# Fitting a nanobody to a Pseudomonas DUF5629 protein

The surface this nanobody covers is built mostly from strands and their connecting loops, mixing hydrophobic side chains, acidic groups and exposed backbone. It belongs to a DUF5629 domain-containing protein from an unclassified Pseudomonas, and the sequence may represent just one domain.

Target sequence: MTQTLLTTIPTSDMLVIDGLYTFDFRLEDQHLHITTTEGREEKRWNFDLQQLQAATFDEASQSWTLTDGTGEHRLVCMNGATGNNNDEDEADDDA

Starting nanobody: DVQLVESGGGLVQPGGSLRLSCAASESIAGLYDIAWYRQGPGEQRELVAVIDVRGRTFYADSVKGRFTISRDNAKNMVYLLMSNLRPEDTAVYYCNRDENYPWGQGTQVTVSS

Here is the predicted structure of the unmutated complex.
């Protein structure tokens, strides 16, 4: 089976983008939306279909290189086991 | 900047358990995802586990079901509990907030009979 970002993203459990980990990503209408928080900063990336299709895979680093018009980005798609080890979430919004 | 220091490594027999500690010099609560990596002799560093600011976890397939990552934000600590250890788990283990941040000295884990 030929590996592409469009076929890889839906089965990924976590992404690493530009060195940052994230569980908050979605592929909707062939657009990839990624967000993460680092310190007090929220970071976002958006890629359209053409940009996703132009991505190249590097076997040595096991990573994808793609651009969003502002620069080159490195994306690692991780498969594994996921869970939650913080069931006492004080940040839970009860209001 | 936050500084992260690894500790808790040692020599352990196959099937044994060990808990690694990642001590932060300042608060990490709500600010940083923390990951454990490892690097065996002559190998590239590989991601082992991640815990995000909300407590969501990720484990590499090689360690799932055997390793547990946790964080104690009140103590500014992140832990990696390793159980059912195997010789192939032998490596220097590192914790880090992201791949662009400088690496610490790490802590050596050796699994040998």
């Amino acid at each position: 089976m030929t590996q592409t970002l469009l076929t890889t993203i839906p089965t990924s459990d976590m992404l690493v983008i530009d060195g940052l980990y994230t569980f908050d990503f979605r592929l909707e209408d062939q657009h990839l939306h990624i967000t993460t928080t680092e310190g007090r900063e929220e970071k976002r990336w958006n890629f359209d279909l053409q940009q996703l299709q132009a991505a190249t895979f590097d076997e040595a680093s096991q990573s994808w290189t793609l651009t969003d018009g502002t620069g080159e980005h490195r994306l690692v798609c991780m498969n594994g086991a996921t869970g939650n080890n913080n069931d006492e979430d004080e940040a839970d919004d009860d209001a | 900047d936050v500084q992260l220091v690894e500790s808790g490594g040692g020599l352990v027999q196959p099937g044994g358990s060990l808990r690694l500690s990642c001590a932060a010099s300042e608060s990490i609560a709500g600010l940083y995802d923390i990951a454990w990596y490892r690097q065996g002799p002559g190998e590239q560093r590989e991601l082992v586990a991640v815990i995000d600011v909300r407590g969501r976890t990720f484990y590499a397939d090689s360690v799932k079901g055997r390793f547990t990552i946790s964080r104690d934000n009140a103590k500014n600590m992140v832990y990696l509990l390793m159980s059912n250890l195997r010789p192939e788990d032998t490596a220097v283990y590192y914790c880090n907030r992201d791949e662009n941040y400088p690496w610490g000295q790490g802590t050596q884990v050796t699994v040998s009979s």

The structures are computed, and every effect on binding is a model's judgment of the interface rather than a measurement. Numbering runs sequentially along each chain, without an antibody numbering scheme. Residues belong to the binder unless marked as the target's. Each round makes substitutions in the parent sequence, the best design so far, and is compared with it.

## Round 1: G30N + F58Y

G30 in CDR1 grazes target G39, while F58 in CDR2 nestles against target D13, M14, F23, M78, N79 and G80. What happens when they gain an amide and a hydroxyl?

Prediction: Affinity is expected to fall sharply, so the parent sequence stays. N30 finds no stable partner, Y58 loses target D13 and N79, and backbone pairing with target G83 and N85 breaks. The hydroxyl may fit poorly, though the substitutions are not separated.

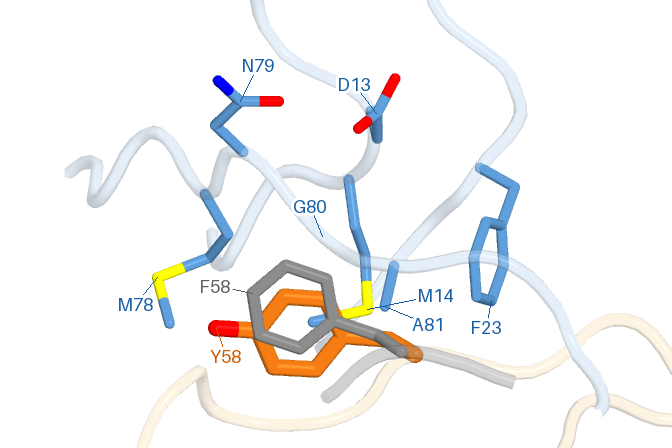
F58Y, with the old side chain gray and the new one orange, beside target D13, M14, F23, M78, N79 and G80 in blue. Here and below, any dashes link polar atoms that lie close in one sampled model; a bond that most other predictions lack is treated as absent in the text.

## Round 2: R97S

R97 in CDR3 forms a salt bridge with target E38. How does a small, neutral serine compare?

Prediction: Computed affinity is higher, and R97S joins the parent sequence. S97 only brushes target L20 and Y21, so its contacts do not explain the gain. Accommodating the long arginine may have cost more than its salt bridge returned.

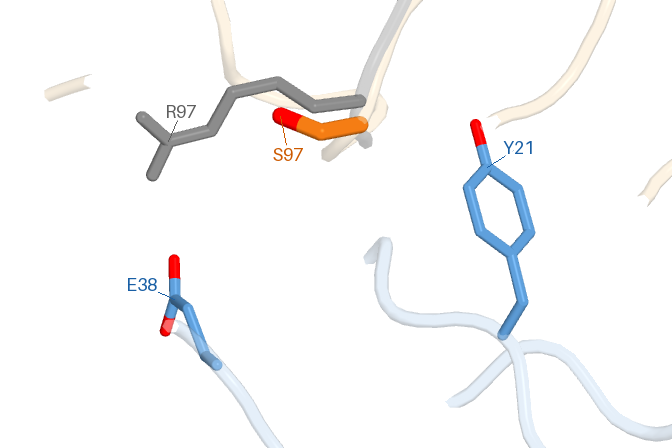
R97S beside target Y21 and E38.

## Round 3: G55S + F58Q + Y59W

In CDR2, G55 and Y59 form backbone hydrogen bonds with target N85 and A81, while F58 rests on the patch around target M14 and F23. What follows from changing all three?

Prediction: The trio is expected to reduce affinity greatly and is discarded. The binder takes a different pose, with Q58 against target Y21 and F23 and hydrogen bonded to target T36 and T37. S55 and W59 lack the old backbone bonds, suggesting that this stretch helps set the binder's orientation.

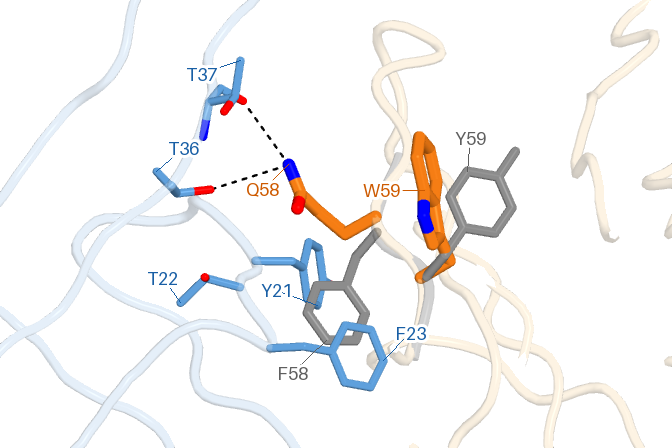
F58Q + Y59W, with the old binder laid onto the new pose, near target Y21, F23, T36 and T37.

## Round 4: D33N + V50M

D33 in CDR1 lightly contacts target Y21, T36 and T37, and V50 in CDR2 leans on target M14 and Y21. What do a neutral amide and a longer hydrophobic side chain do here?

Prediction: Together they are expected to enhance affinity, and both are carried forward. N33 lies against target Y21 and hydrogen bonds to its backbone and to target T36. M50 additionally reaches target F23, and framework L47 meets target M14. Unlike charged aspartate, asparagine can donate side-chain hydrogen bonds, but the extra packing could also contribute.

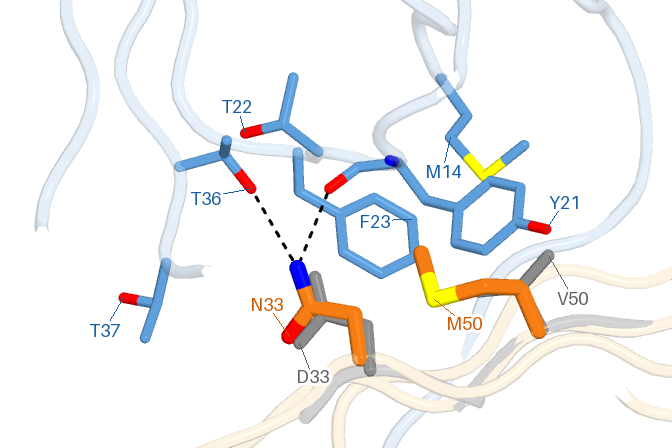
D33N + V50M among target M14, Y21, F23 and T36.

## Round 5: N33D + F58P

N33 bonds to target Y21 and T36, and F58 covers the patch around target M14, F23 and M78. How do aspartate and proline fare in their places?

Prediction: Modelled affinity is far lower, and neither is kept. No reliable bound arrangement emerges, so there are no new contacts to read. Proline lacks both an aromatic ring and a backbone NH, which could compound the loss of the amide at 33.

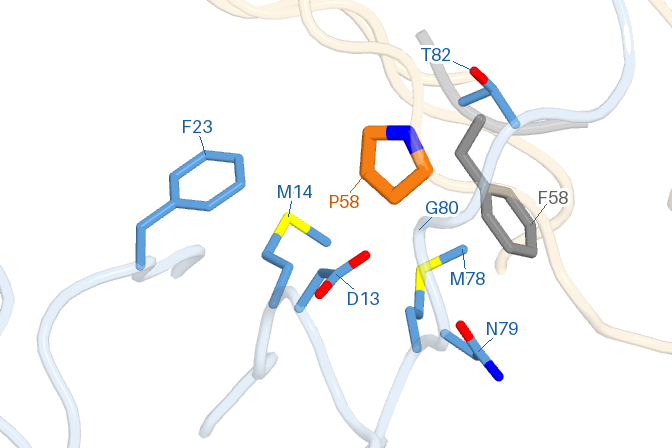
F58P with target D13, M14, F23, M78, N79 and G80.

## Round 6: F58G

The F58 ring spans target D13, M14, F23 and M78 through G80. What if that side chain alone is removed?

Prediction: Removing it is expected to reduce affinity severely, so F58 stays. G58 hardly reaches target M14, F23 and A81, and both G55 and framework I69 lose their bonds to target N85, although M50 picks up target T22. The ring probably provides packing while also holding the neighboring backbone in register.

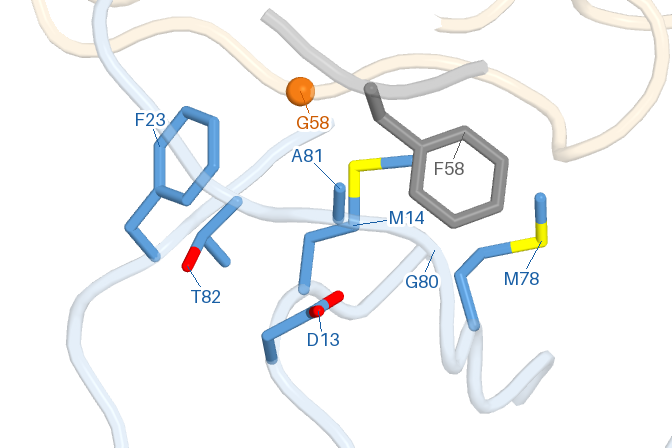
F58G facing target D13, M14, F23, M78 and A81.

## Round 7: L31N + Y101N

L31 in CDR1 lies against target G39 and R40 and shares a backbone hydrogen bond with that glycine. Y101 in CDR3 hydrogen bonds to target E38. What does asparagine at both positions bring?

Prediction: The pair has lower predicted affinity and is set aside. N31 retains only target R40, N101 has no lasting contact, and N33 stops packing against target Y21. Either substitution could loosen the hold around target E38 to R40.

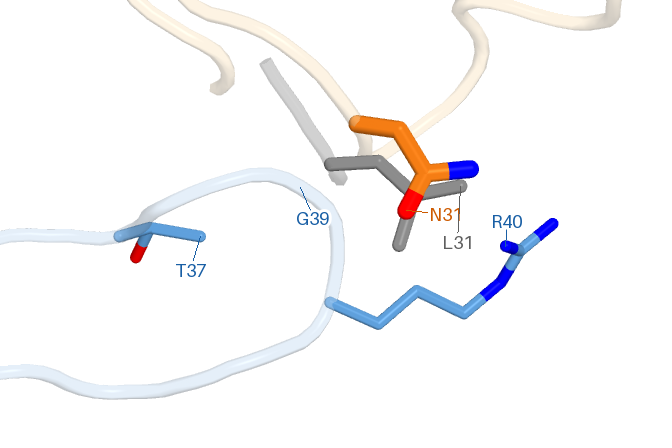
L31N next to target T37, G39 and R40.

## Round 8: L31F + Y59F + E99F

L31, Y59 and CDR3's E99 pair through their backbones with target G39, A81 and G19, respectively. E99 also rests against target Y21. How does phenylalanine suit these sites?

Prediction: Computed affinity is much lower, leaving the parent sequence unchanged. F31 and F59 keep their backbone bonds, but F99 loses its own and merely skims target E38. D98 gains packing with target Y21 as N33 and framework Y37 lose it, and N33 releases target T36. Disruption from position 99 is plausible but not isolated.

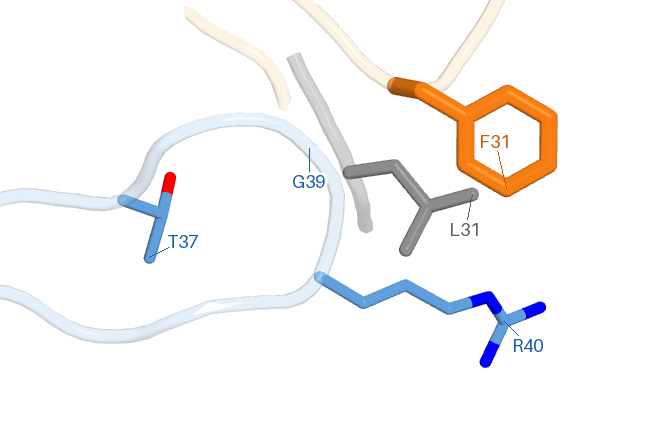
L31F next to target T37, G39 and R40.

## Round 9: G30E

G30 makes only glancing contact with target T37 and G39. What does an acidic side chain change?

Prediction: Expected affinity is about the same, and G30 is retained. E30 has no consistent target partner, so the position seems peripheral. That points toward F58Y as the likelier problem in round 1.

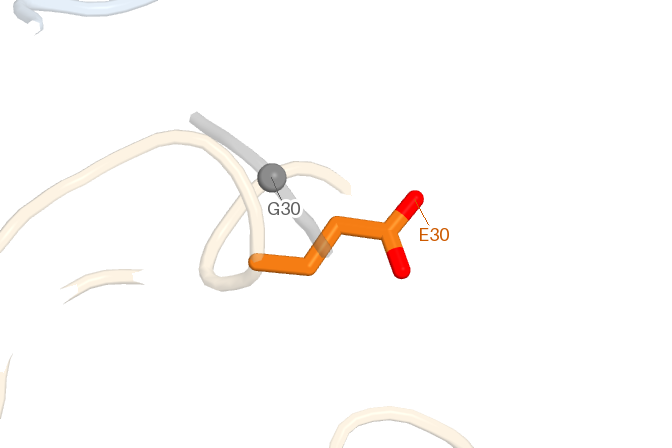
G30E, with the old binder laid onto the new pose and no target residue close enough to draw.

## Round 10: Y32K + R54S

Y32 in CDR1 sits against target G39, and R54 in CDR2 just reaches target N84. What comes of adding a positive charge in one loop and removing one in the other?

Prediction: This combination is expected to reduce affinity substantially and is dropped. K32 only grazes target E38, and S54 makes no steady contact. L31 also loses target R40, and N33 its bond to target T36. The tyrosine may support CDR1 in a way lysine cannot, even with an acidic partner nearby.

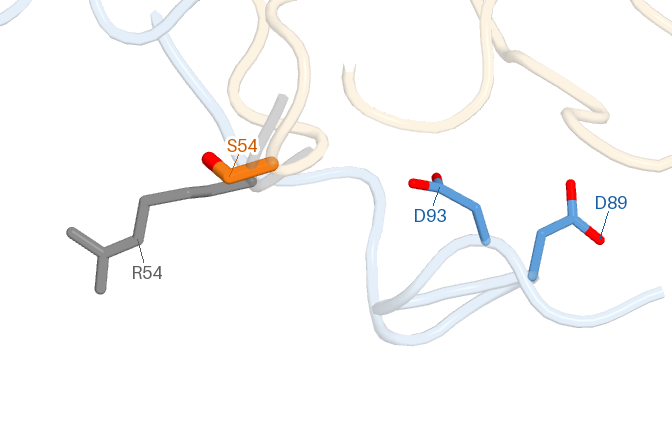
R54S with target D89 and D93.

## Round 11: R54S + G55F + D98N

R54 brushes target N84, and G55 pairs with the backbone of target N85. D98 in CDR3 contacts target L20 and lies near the like charge of target E38. How does this set compare?

Prediction: Modelled affinity is higher, and all three enter the parent sequence. S54 still brushes target N84, while F55 keeps the backbone bond and lies across target N85 and N86. N98 contacts target G19 and L20 and hydrogen bonds to target E38. Added packing and relief of charge repulsion may both help. The presence of R54S here also makes Y32K the stronger suspect in round 10.

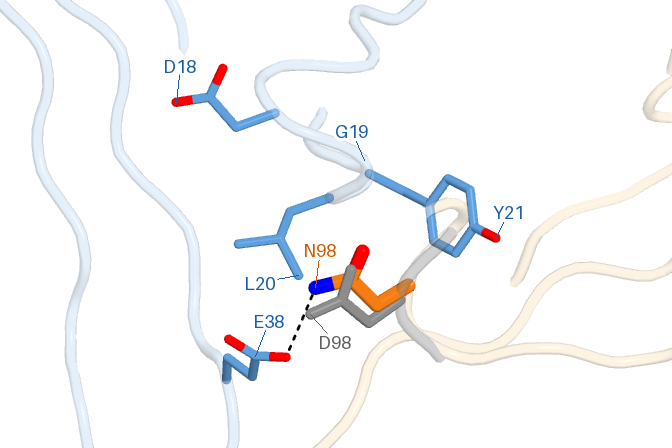
D98N among target D18, G19, L20, Y21 and E38.

## Round 12: G30S + S54K + F58K

G30 skims target T37 and G39, and S54 skims target N84. F58 occupies a largely hydrophobic patch bordered by target D13. What do a serine and two lysines offer?

Prediction: They are expected to reduce affinity markedly, and none is adopted. S30 has no stable contact, and K54 scarcely meets target D24. K58 forms a salt bridge with target D13 and bonds to the backbone of target G80 and A81, but leaves target M78 and N79. L47 loses packing, and F55 its backbone bond. The new polar contacts apparently cannot replace the ring's fit.

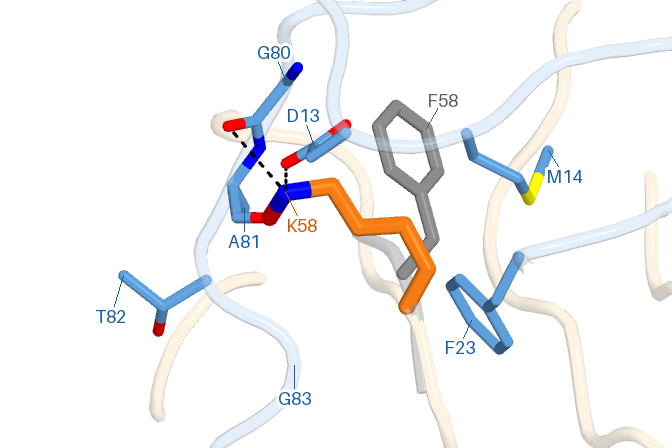
F58K among target D13, M14, F23, G80 and A81.

## Round 13: Y59I

Y59 pairs with target A81, backbone to backbone. What happens with a branched aliphatic side chain here?

Prediction: Computed affinity is essentially unchanged, and the parent sequence keeps Y59. I59 preserves the bond, although N98 loses its packing with target G19. A position that works through its backbone probably allows some freedom of side chain.

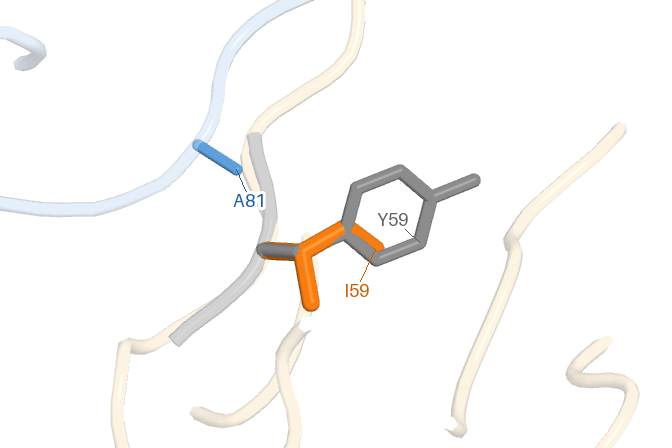
Y59I beside target A81.

## Round 14: F55G + N98D + E99D

F55 covers target N85 and N86, and N98 bonds to target E38. E99 contacts target V16 and Y21 and pairs with the backbone of target G19. What results from two reversions and a shorter acid?

Prediction: Far lower affinity is predicted, so the parent sequence stands. G55 keeps only its backbone bond, D98 only target L20, and D99 only packing with target G19. In CDR1, Y32 loses its packing and N33 its bond to target T36. The cost may be spread over several loops.

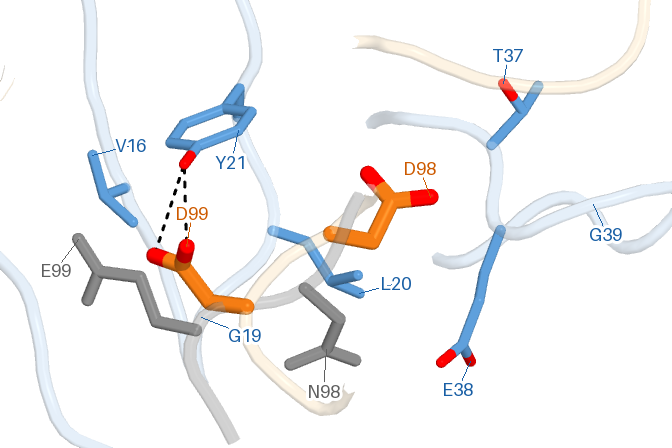
N98D + E99D near target V16, G19, L20, Y21 and E38.

## Round 15: M50V

M50 touches target M14, Y21 and F23. What does returning to valine do?

Prediction: Little change in affinity is expected, and M50 remains. V50 keeps target M14 and Y21 but misses target F23, while L47 and E99 shed some packing. Those contacts seem dispensable, hinting that D33N mattered more in round 4, although the surrounding sequence has since changed.

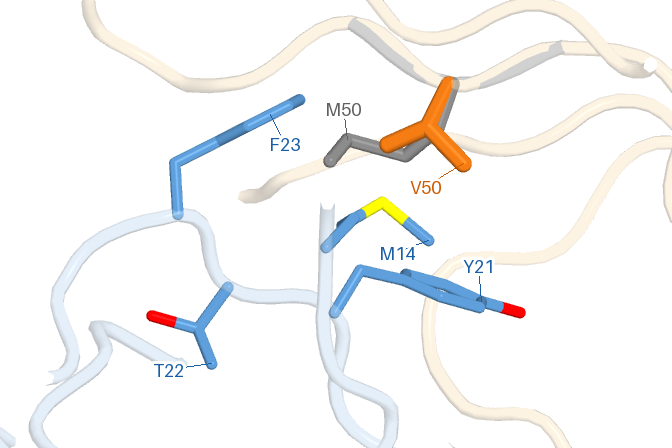
M50V against target M14, Y21, T22 and F23.

## Round 16: F55G + F58N + N98D

F55 rests on target N85 and N86, F58 fills the patch around target M14 and F23, and N98 bonds to target E38. How does the binder respond to replacing both rings and restoring the acid?

Prediction: These substitutions are expected to reduce affinity steeply and are not retained. The binder cannot be placed with confidence, so no new contacts explain the result. It is consistent with the large predicted cost of removing the F58 side chain alone.

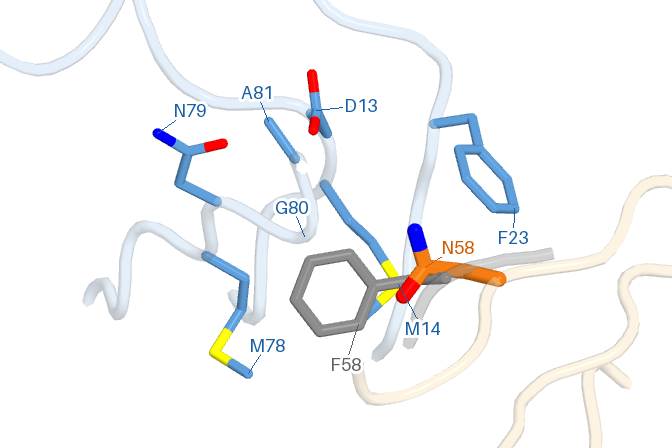
F58N with target D13, M14, F23, M78, N79 and G80.

## D33N + V50M + R54S + G55F + R97S + D98N

The best design overall is the parent sequence established in round 11, whose predicted affinity is much higher than the starting nanobody's. Its interface is modelled with confidence, though real binding is untested.

Final nanobody: DVQLVESGGGLVQPGGSLRLSCAASESIAGLYNIAWYRQGPGEQRELVAMIDVSFRTFYADSVKGRFTISRDNAKNMVYLLMSNLRPEDTAVYYCNSNENYPWGQGTQVTVSS

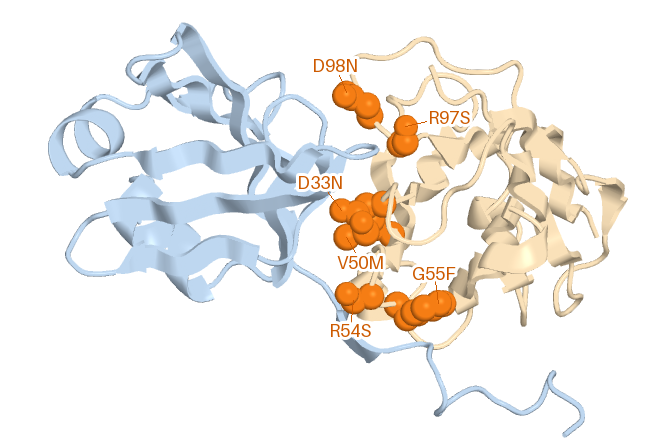
The whole final complex, with the target pale blue, the binder pale orange and side chains that differ from the start shown as orange spheres.

## What this target wants from a binder

The predictions most consistently favor phenylalanine at binder position 58, against target M14, F23 and M78. Every design that replaces it has far lower predicted affinity, even with tyrosine, although only glycine is tested alone. Around it, the favored designs keep backbone bonds from positions 55, 57 and 59 to target N85, G83 and A81. Phenylalanine at 55 adds packing, while 59 accepts tyrosine or isoleucine.

Near target Y21, the predictions favor a neutral amide at 33 and a hydrophobic residue, valine or methionine, at 50, alongside framework Y37 and L47. Toward target G19 and E38 to R40, they favor a small serine at 97 and a neutral asparagine at 98, with L31, Y32, E99 and Y101 retained. Of that last group, only position 97 is tested by itself.

The predictions argue against acids at 33 and 98, and against trading the rings at 32 and 58 for lysine simply because an acidic target residue is close. On this surface, they favor snug packing and preserved hydrogen bonds over the pursuit of salt bridges.